# Shaping a nanobody against chorismate mutase

A glutamate on a helix of chorismate mutase offers a charged hydrogen-bond acceptor at a site that also presents isoleucine, valine and threonine for packing.

Target sequence: MMFRGIRGATTVIEDTETEVLNKTKQLLEAIISRNQVDPERVVQILISATQDIHSVFPAKALRQFEGWTYVPVTCMQELDIDGGLKQCIRVLMTVQTDTKQEDIQHVYLEEAVTLRPDLQLTKNKEL

Starting nanobody: EVQLVESGGGVVQPGGSLRLSCVASRITFSKAVMAWYRQTPGNQRDWLATIFPNGIGFYADSVKGRFTVSRDNAKNTVYLQMNSLRPEDTALYYCRDRNTLYWGQGTLVTVSS

Structure prediction before any mutation:
């Protein structure tokens, strides 16, 4: 058993509670399914959002997940860098797993696929 | 202020093609990351494609293989070549410098038989 970080990112087009929660939920679902994550093995979830997201804490999306009640989650503000991707939600999930670091399935959805160009040039591992 | 003028929309039959253009001004276009979006009749805007200054393009799964983004830095213009058009591609199409939150008027594409 090792500790591994699983990265994810997505974007919203509009800063609304509905869109922020839906896109965060979709991102978390993809992270969980692609890495077969067991909530009992999750250490913590860190979620960042860019300064242009004001409508809701993205972490609220986790309340829609059965069995995740005791998993700690914290939101933070992403760095406001010139040329940085706007309206972006990022996740770092720390898990205990037997998966090798090179075999972790990081997830980039929506416009956030542009954050990892090298991942788009390799064959996508869809579920 | 950034100015973005989309054009090239129109009415086309299913299976047809259109090329959209977007002329950008009051930005450093040669360094800008440009993107295309659409707003369907259901009032939801969707990301379609992004093109970096070096010409590398990224695509949403819904349009990958049918749409191609390109740019001409000398003309401050980004293009969206749309092939194999379907009725569900009917939408108002927008371009944007990824570093802004402003929307232009867009250009309307209607795909109908």
């Amino acid at each position: 058993m090792m500790f591994r970080g699983i990265r994810g990112a997505t974007t919203v087009i509009e800063d609304t509670e509905t869109e922020v929660l839906n896109k965060t939920k979709q991102l978390l679902e993809a992270i969980i399914s692609r890495n077969q994550v067991d909530p009992e093995r999750v250490v913590q979830i860190l979620i960042s959002a860019t300064q242009d997201i004001h409508s809701v804490f993205p972490a609220k999306a986790l309340r829609q997940f059965e069995g995740w009640t005791y998993v700690p989650v914290t939101c933070m503000q992403e760095l406001d860098i010139d040329g940085g991707l706007k309206q972006c939600i990022r996740v770092l999930m720390t898990v205990q797993t037997d998966t090798k670091q090179e075999d972790i399935q990081h997830v980039y959805l929506e416009e956030a696929v542009t954050l990892r160009p090298d991942l788009q040039l390799t064959k996508n591992k869809e579920l | 202020e950034v100015q973005l003028v989309e054009s090239g929309g129109g009415v086309v039959q299913p299976g047809g093609s259109l090329r959209l253009s977007c002329v950008a001004s009051r930005i450093t276009f040669s360094k800008a990351v440009m993107a295309w979006y659409r707003q369907t009749p259901g009032n939801q805007r969707d990301w379609l494609a992004t093109i970096f200054p070096n010409g590398i393009g990224f695509y949403a799964d819904s349009v990958k293989g049918r749409f191609t983004v390109s740019r001409d830095n000398a003309k401050n213009t980004v293009y969206l070549q749309m092939n194999s058009l379907r009725p569900e591609d009917t939408a108002l199409y927008y371009c944007r410098d990824r570093n802004t939150l402003y929307w232009g008027q867009g250009t309307l594409v209607t795909v109908s038989s």

All structures and binding outcomes here are computed, not measured. Numbering runs sequentially along each chain, without an antibody scheme.

That glutamate, target Glu111, initially accepts hydrogen bonds from binder Tyr37 and Thr50. Each variant mutates the current lead, the best binder so far.

## Arginine 98 to threonine, leucine 101 to isoleucine

Should I prioritize this pair when choosing binders to make?

Prediction: No, expected binding falls sharply. In the lead's CDR3 loop, Arg98 packs against target Leu85 and hydrogen-bonds to target Thr114, while Leu101 rests on target Gln87. The variant has no reliable pose, and neither mutation can be blamed alone.

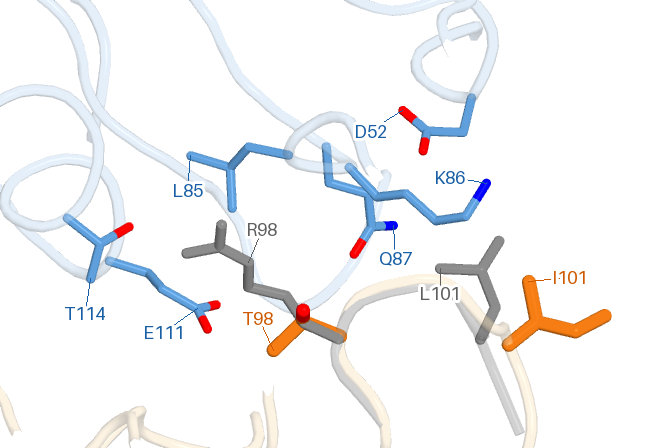
Arginine 98 to threonine and leucine 101 to isoleucine, overlaid on the lead's pose, with old side chains gray, new ones orange and target residues, including Leu85, Gln87 and Thr114, blue. Each close-up shows one of several predicted models, with close polar atoms joined by dashes; a bond that most other predictions lack is treated as absent in the text.

## Alanine 35 to isoleucine, arginine 98 to leucine

Does this variant hold onto the target as well as before?

Prediction: No, it is expected to hold less well. Ala35 in CDR1 grazes target Glu111. No dependable pose emerges, but the pair may crowd that charge with hydrocarbon while removing Arg98's hydrogen bond.

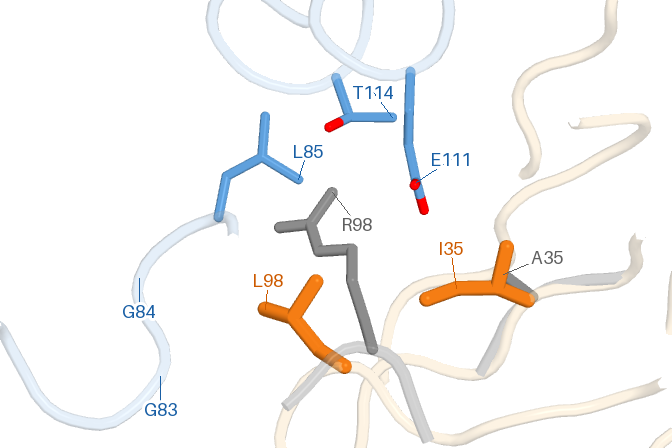
Alanine 35 to isoleucine and arginine 98 to leucine, overlaid near target Leu85, Glu111 and Thr114.

## Arginine 98 to phenylalanine

If the binder carried this mutation, would binding strengthen?

Prediction: No, modelled binding weakens greatly. The pose is uncertain, though a rigid, nonpolar ring seems a poor substitute for a flexible hydrogen-bond donor.

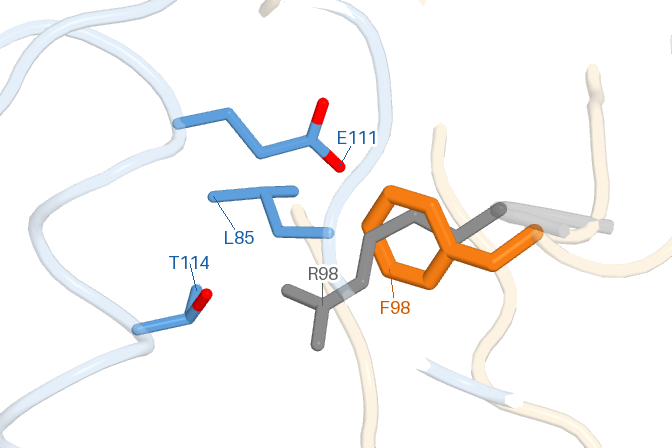
Arginine 98 to phenylalanine, overlaid near target Leu85, Glu111 and Thr114.

## Threonine 50 to alanine

Is binding lost with this mutation?

Prediction: No, computed binding is about the same, and the lead stays. This CDR2 position gives up its hydrogen bond to target Glu111 and most of its packing against target Thr114. Binder Tyr37 gains packing on that glutamate, perhaps compensating.

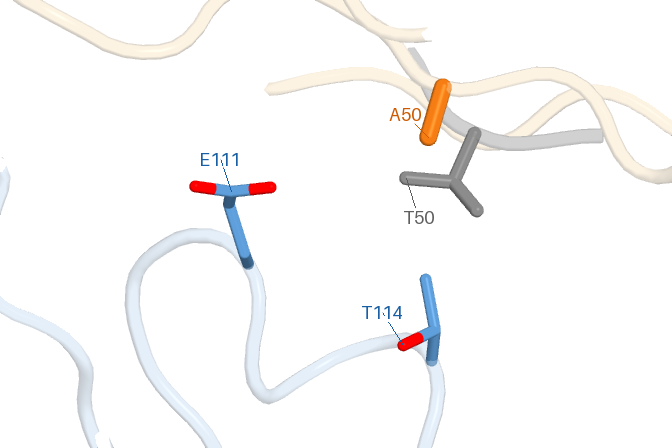
Threonine 50 to alanine, with target Glu111 and Thr114.

## Phenylalanine 58 to threonine

Should I prioritize this mutation?

Prediction: No, expected binding drops steeply. Phe58 in CDR2 lies against target Val113 and Thr114. The variant cannot be placed confidently, but threonine is probably too small to cover that stretch of helix.

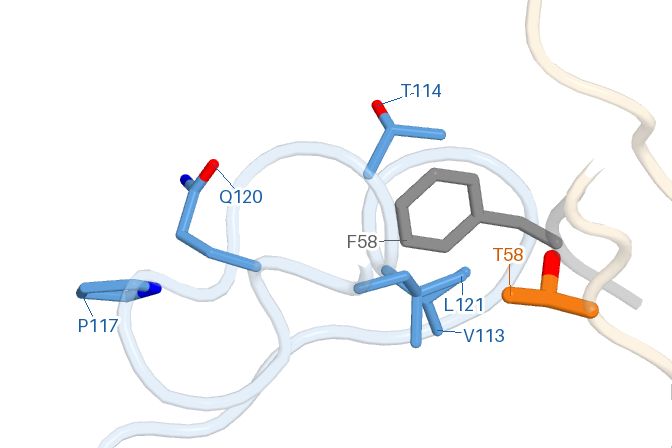
Phenylalanine 58 to threonine, with target Val113, Thr114 and Pro117.

## Asparagine 99 to aspartate

Does this variant hold on as well as the lead?

Prediction: No, its modelled hold is far weaker. Asn99 in CDR3 only brushes target Gly83 and Lys86, and the variant lacks a trustworthy pose. Aspartate adds negative charge, but these faint contacts do not explain the loss.

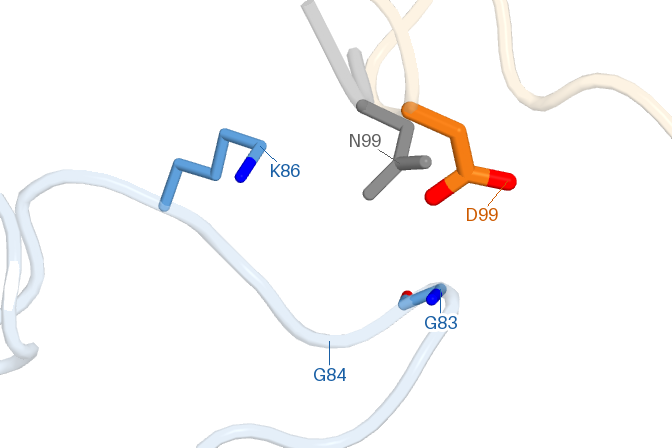
Asparagine 99 to aspartate, overlaid near target Gly83 and Lys86.

## Phenylalanine 52 to valine

Would this mutation make binding stronger?

Prediction: Yes, computed binding strengthens, and this becomes the current lead. CDR2 position 52 loses its packing against target Thr114. Meanwhile, binder Arg98 leaves target Leu85 and Thr114 for a salt bridge with Glu111 and a hydrogen bond to the Lys86 backbone, and binder Tyr37 packs against the glutamate. The benefit therefore seems indirect, with the smaller side chain letting the interface resettle.

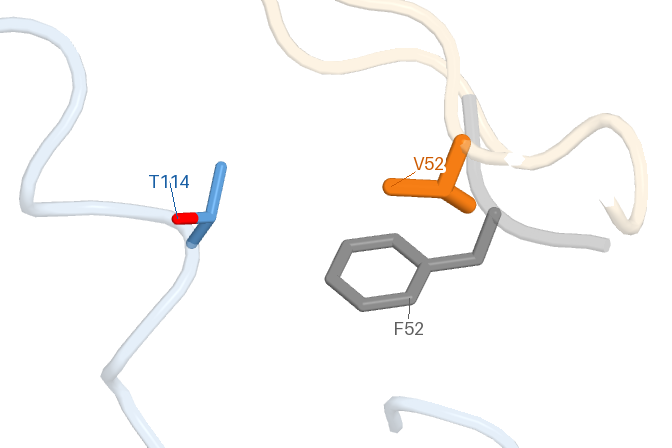
Phenylalanine 52 to valine, with target Thr114.

## Leucine 101 to valine

Is binding lost with this mutation?

Prediction: Yes, expected binding declines severely. Leu101 packs against target Asp52, Lys86 and Gln87, whereas the shorter valine makes no lasting contact. Hydrogen bonds from binder Arg96 to target Gln87 and binder Arg98 to target Lys86 also vanish, suggesting that leucine's reach steadies CDR3.

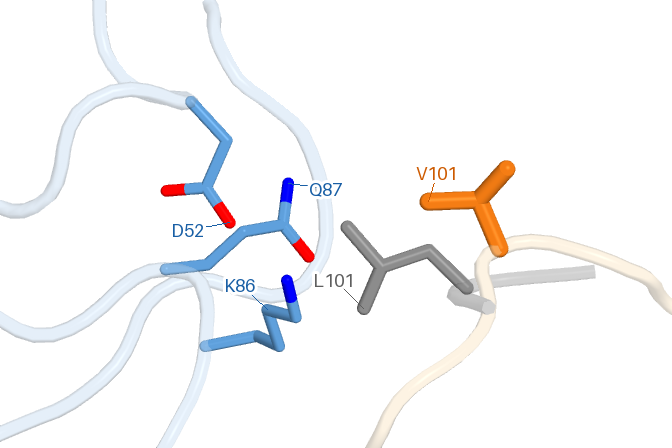
Leucine 101 to valine, with target Asp52, Lys86 and Gln87.

## Arginine 98 to tyrosine

Should I put this variant forward for making?

Prediction: No, modelled binding falls a long way. Tyrosine cannot reproduce arginine's salt bridge with target Glu111. There is no reliable pose, but as with phenylalanine, the ring may fit badly.

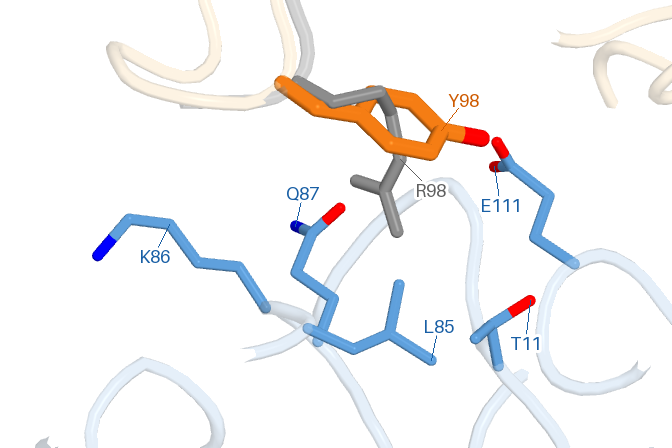
Arginine 98 to tyrosine, overlaid near target Lys86 and Glu111.

## Isoleucine 56 to leucine, arginine 96 to threonine

Does this variant keep its hold on the target?

Prediction: No, it is expected to hold far less well. Ile56 in CDR2 has no stable contact, while Arg96 in CDR3 hydrogen-bonds to the target's Gln87 and Ile13 backbone. Losing that long donor is the likelier cause, though the pose is uncertain and neither mutation is isolated.

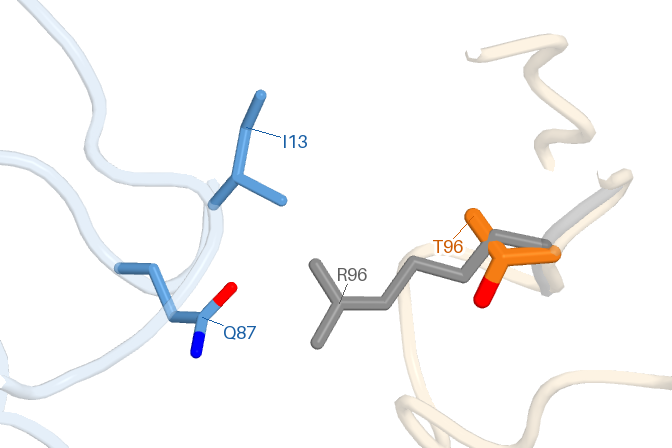
Arginine 96 to threonine, overlaid near target Ile13 and Gln87.

## Valine 52 to leucine, isoleucine 56 to leucine

If the binder carried both, would binding strengthen?

Prediction: Yes, modelled binding improves, and both are carried forward. Leu52 makes no persistent contact, and Leu56 only skims target Pro117. Binder Phe58 trades target Leu119 for Pro117, so subtle repacking may be responsible. Leu56 is tolerated here, which adds suspicion to the earlier loss of Arg96.

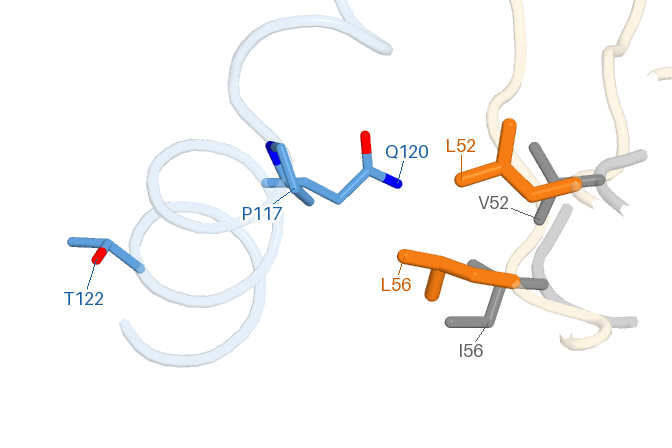
Valine 52 to leucine and isoleucine 56 to leucine, with target Pro117 and Gln120.

## Threonine 50 to valine

Is binding lost with this mutation?

Prediction: No, computed binding is roughly preserved, and the lead is unchanged. Swapping hydroxyl for methyl keeps the packing against target Thr114, which binder Leu52 now joins. That may offset the hydrogen bonds to target Glu111 lost from binder Thr50 and Trp47.

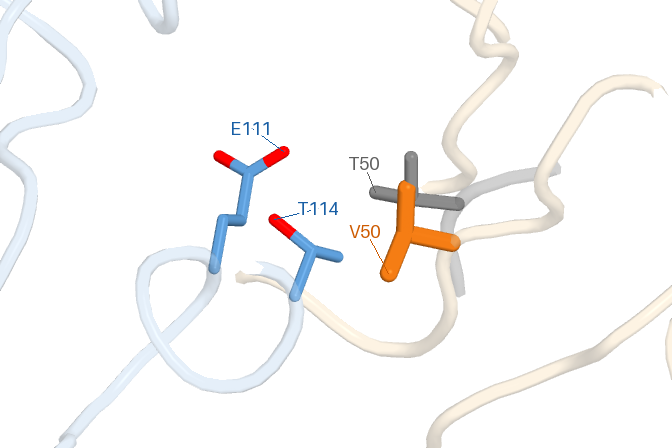
Threonine 50 to valine, with target Glu111 and Thr114.

## Threonine 50 to arginine, leucine 56 to phenylalanine, phenylalanine 58 to arginine, asparagine 99 to lysine

Should I prioritize this combination?

Prediction: No, expected binding falls heavily. The lead's Phe58 covers target Val113, Thr114, Pro117 and Gln120. Long, charged side chains at binder positions 50 and 58 may disrupt this packing, but no credible pose emerges and the effects cannot be separated.

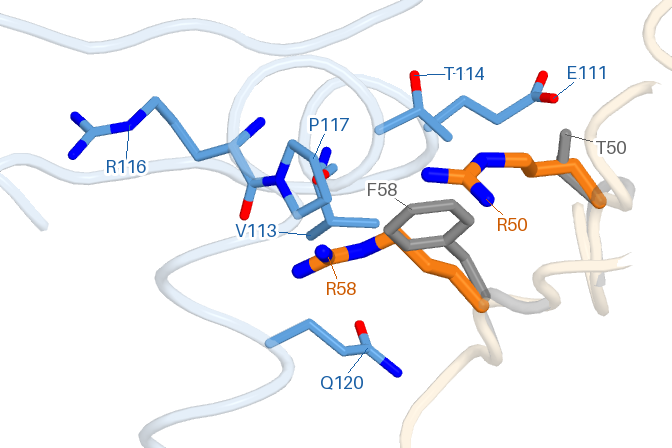
Threonine 50 to arginine and phenylalanine 58 to arginine, overlaid near target Glu111, Val113 and Thr114.

## Alanine 35 to serine

Does this variant hold on as well as before?

Prediction: No, its computed hold is weaker. Serine still only grazes target Glu111, while binder Trp47 and Thr50 lose their hydrogen bonds to it. Binder Arg98 leaves the target's Lys86 backbone for Leu85 and Thr114. The added hydroxyl seems to disturb the network without joining it.

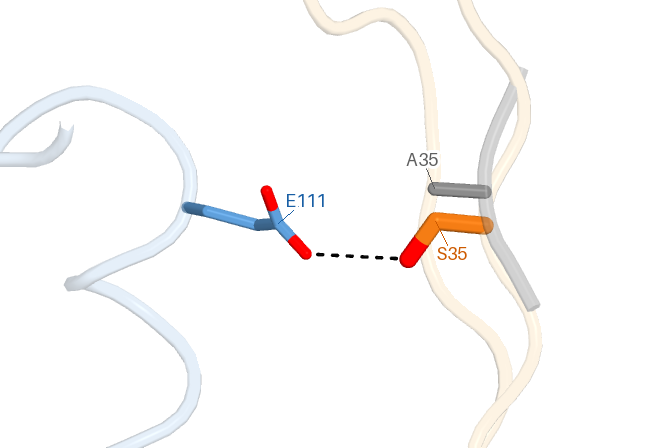
Alanine 35 to serine, with target Glu111.

## Leucine 56 to isoleucine, phenylalanine 58 to tyrosine, arginine 96 to serine, leucine 101 to isoleucine

Would these mutations together strengthen binding?

Prediction: No, modelled binding becomes much weaker. The lead's Arg96 and Leu101 both engage target Gln87, so shortening one and reshaping the other may release that loop. The pose is unresolved, and the CDR2 mutations could also contribute.

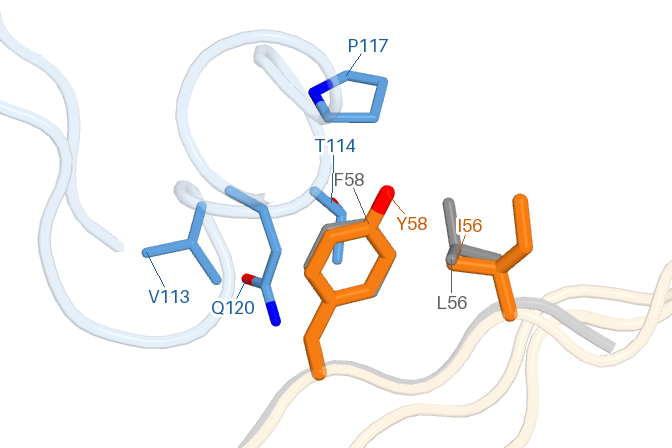
Leucine 56 to isoleucine and phenylalanine 58 to tyrosine, overlaid near target Val113, Thr114 and Pro117.

## Threonine 50 to lysine

Is binding lost with this mutation?

Prediction: Yes, expected binding declines sharply, despite the opposite charge on nearby target Glu111. No firm pose is available, but since alanine and valine are tolerated, lysine is probably too long for the space.

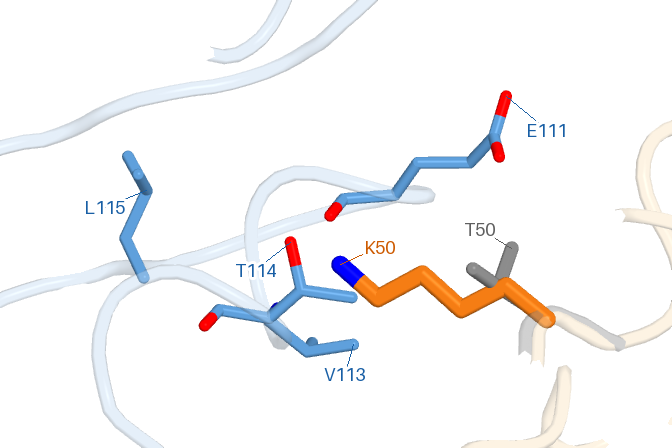
Threonine 50 to lysine, overlaid near target Glu111 and Thr114.

## Valine 33 to threonine, alanine 35 to serine, threonine 50 to valine, arginine 98 to serine

Should I prioritize this combination?

Prediction: Yes, expected binding rises, and this becomes the current lead. Ser35 and Ser98 hydrogen-bond to target Glu111, which loses its salt bridge and its hydrogen bonds from binder Thr50 and Trp47. Binder Val50 and Leu52 pack against target Thr114, while CDR1 position 33 still makes no lasting contact.

Alone, Ser35 is unfavorable and Val50 neutral. Removing the bulky arginine may let the serines reach the glutamate, but no single mutation can take the credit.

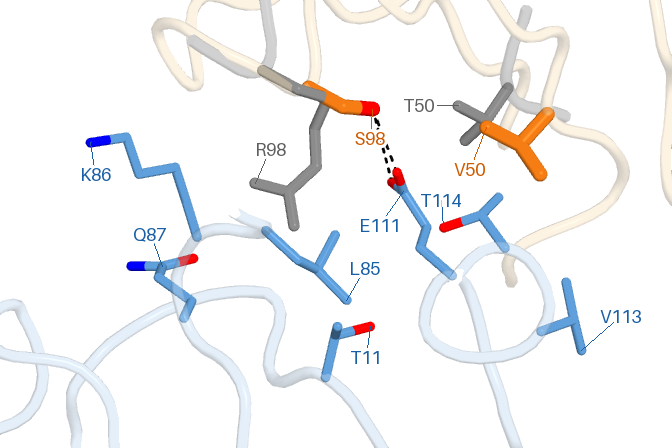
Threonine 50 to valine and arginine 98 to serine, with target Lys86, Glu111 and Thr114.

## What this target wants from a binder

This last variant is the best overall, with far better predicted binding than the start. Its new residues are Thr33, Ser35, Val50, Leu52, Leu56 and Ser98.

Final nanobody: EVQLVESGGGVVQPGGSLRLSCVASRITFSKATMSWYRQTPGNQRDWLAVILPNGLGFYADSVKGRFTVSRDNAKNTVYLQMNSLRPEDTALYYCRDSNTLYWGQGTLVTVSS

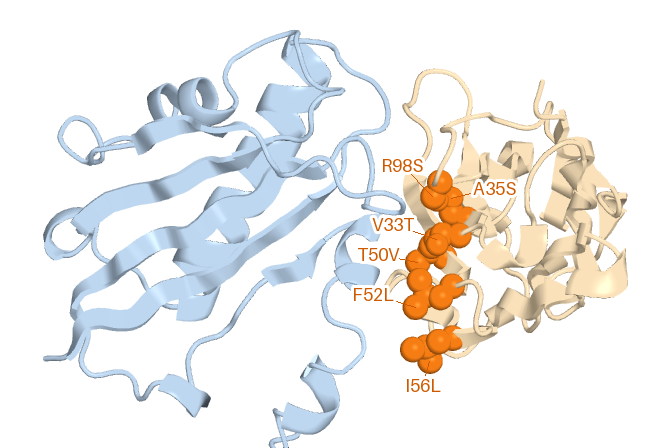
The final complex, with the target pale blue, the binder pale orange and side chains that differ from the start as orange spheres.

The predictions favor hydrogen-bond donors around target Glu111, supplied here by binder Ser35, Tyr37 and Ser98 together. Along the target's helix and adjoining Pro117, they favor nonpolar packing from binder Trp47, Leu52 and Phe58, with a small residue at position 50. On the target's loops, they favor binder Arg96 for hydrogen bonds to Ile13 and Gln87, and binder Leu101 for packing against Lys86 and Gln87. Framework Tyr37 and Gln44 cover target Ile13.

In the binder, the predictions disfavor aromatic rings at 98, lysine at 50, threonine at 58, aspartate at 99, valine at 101, and serine at 35 introduced on its own.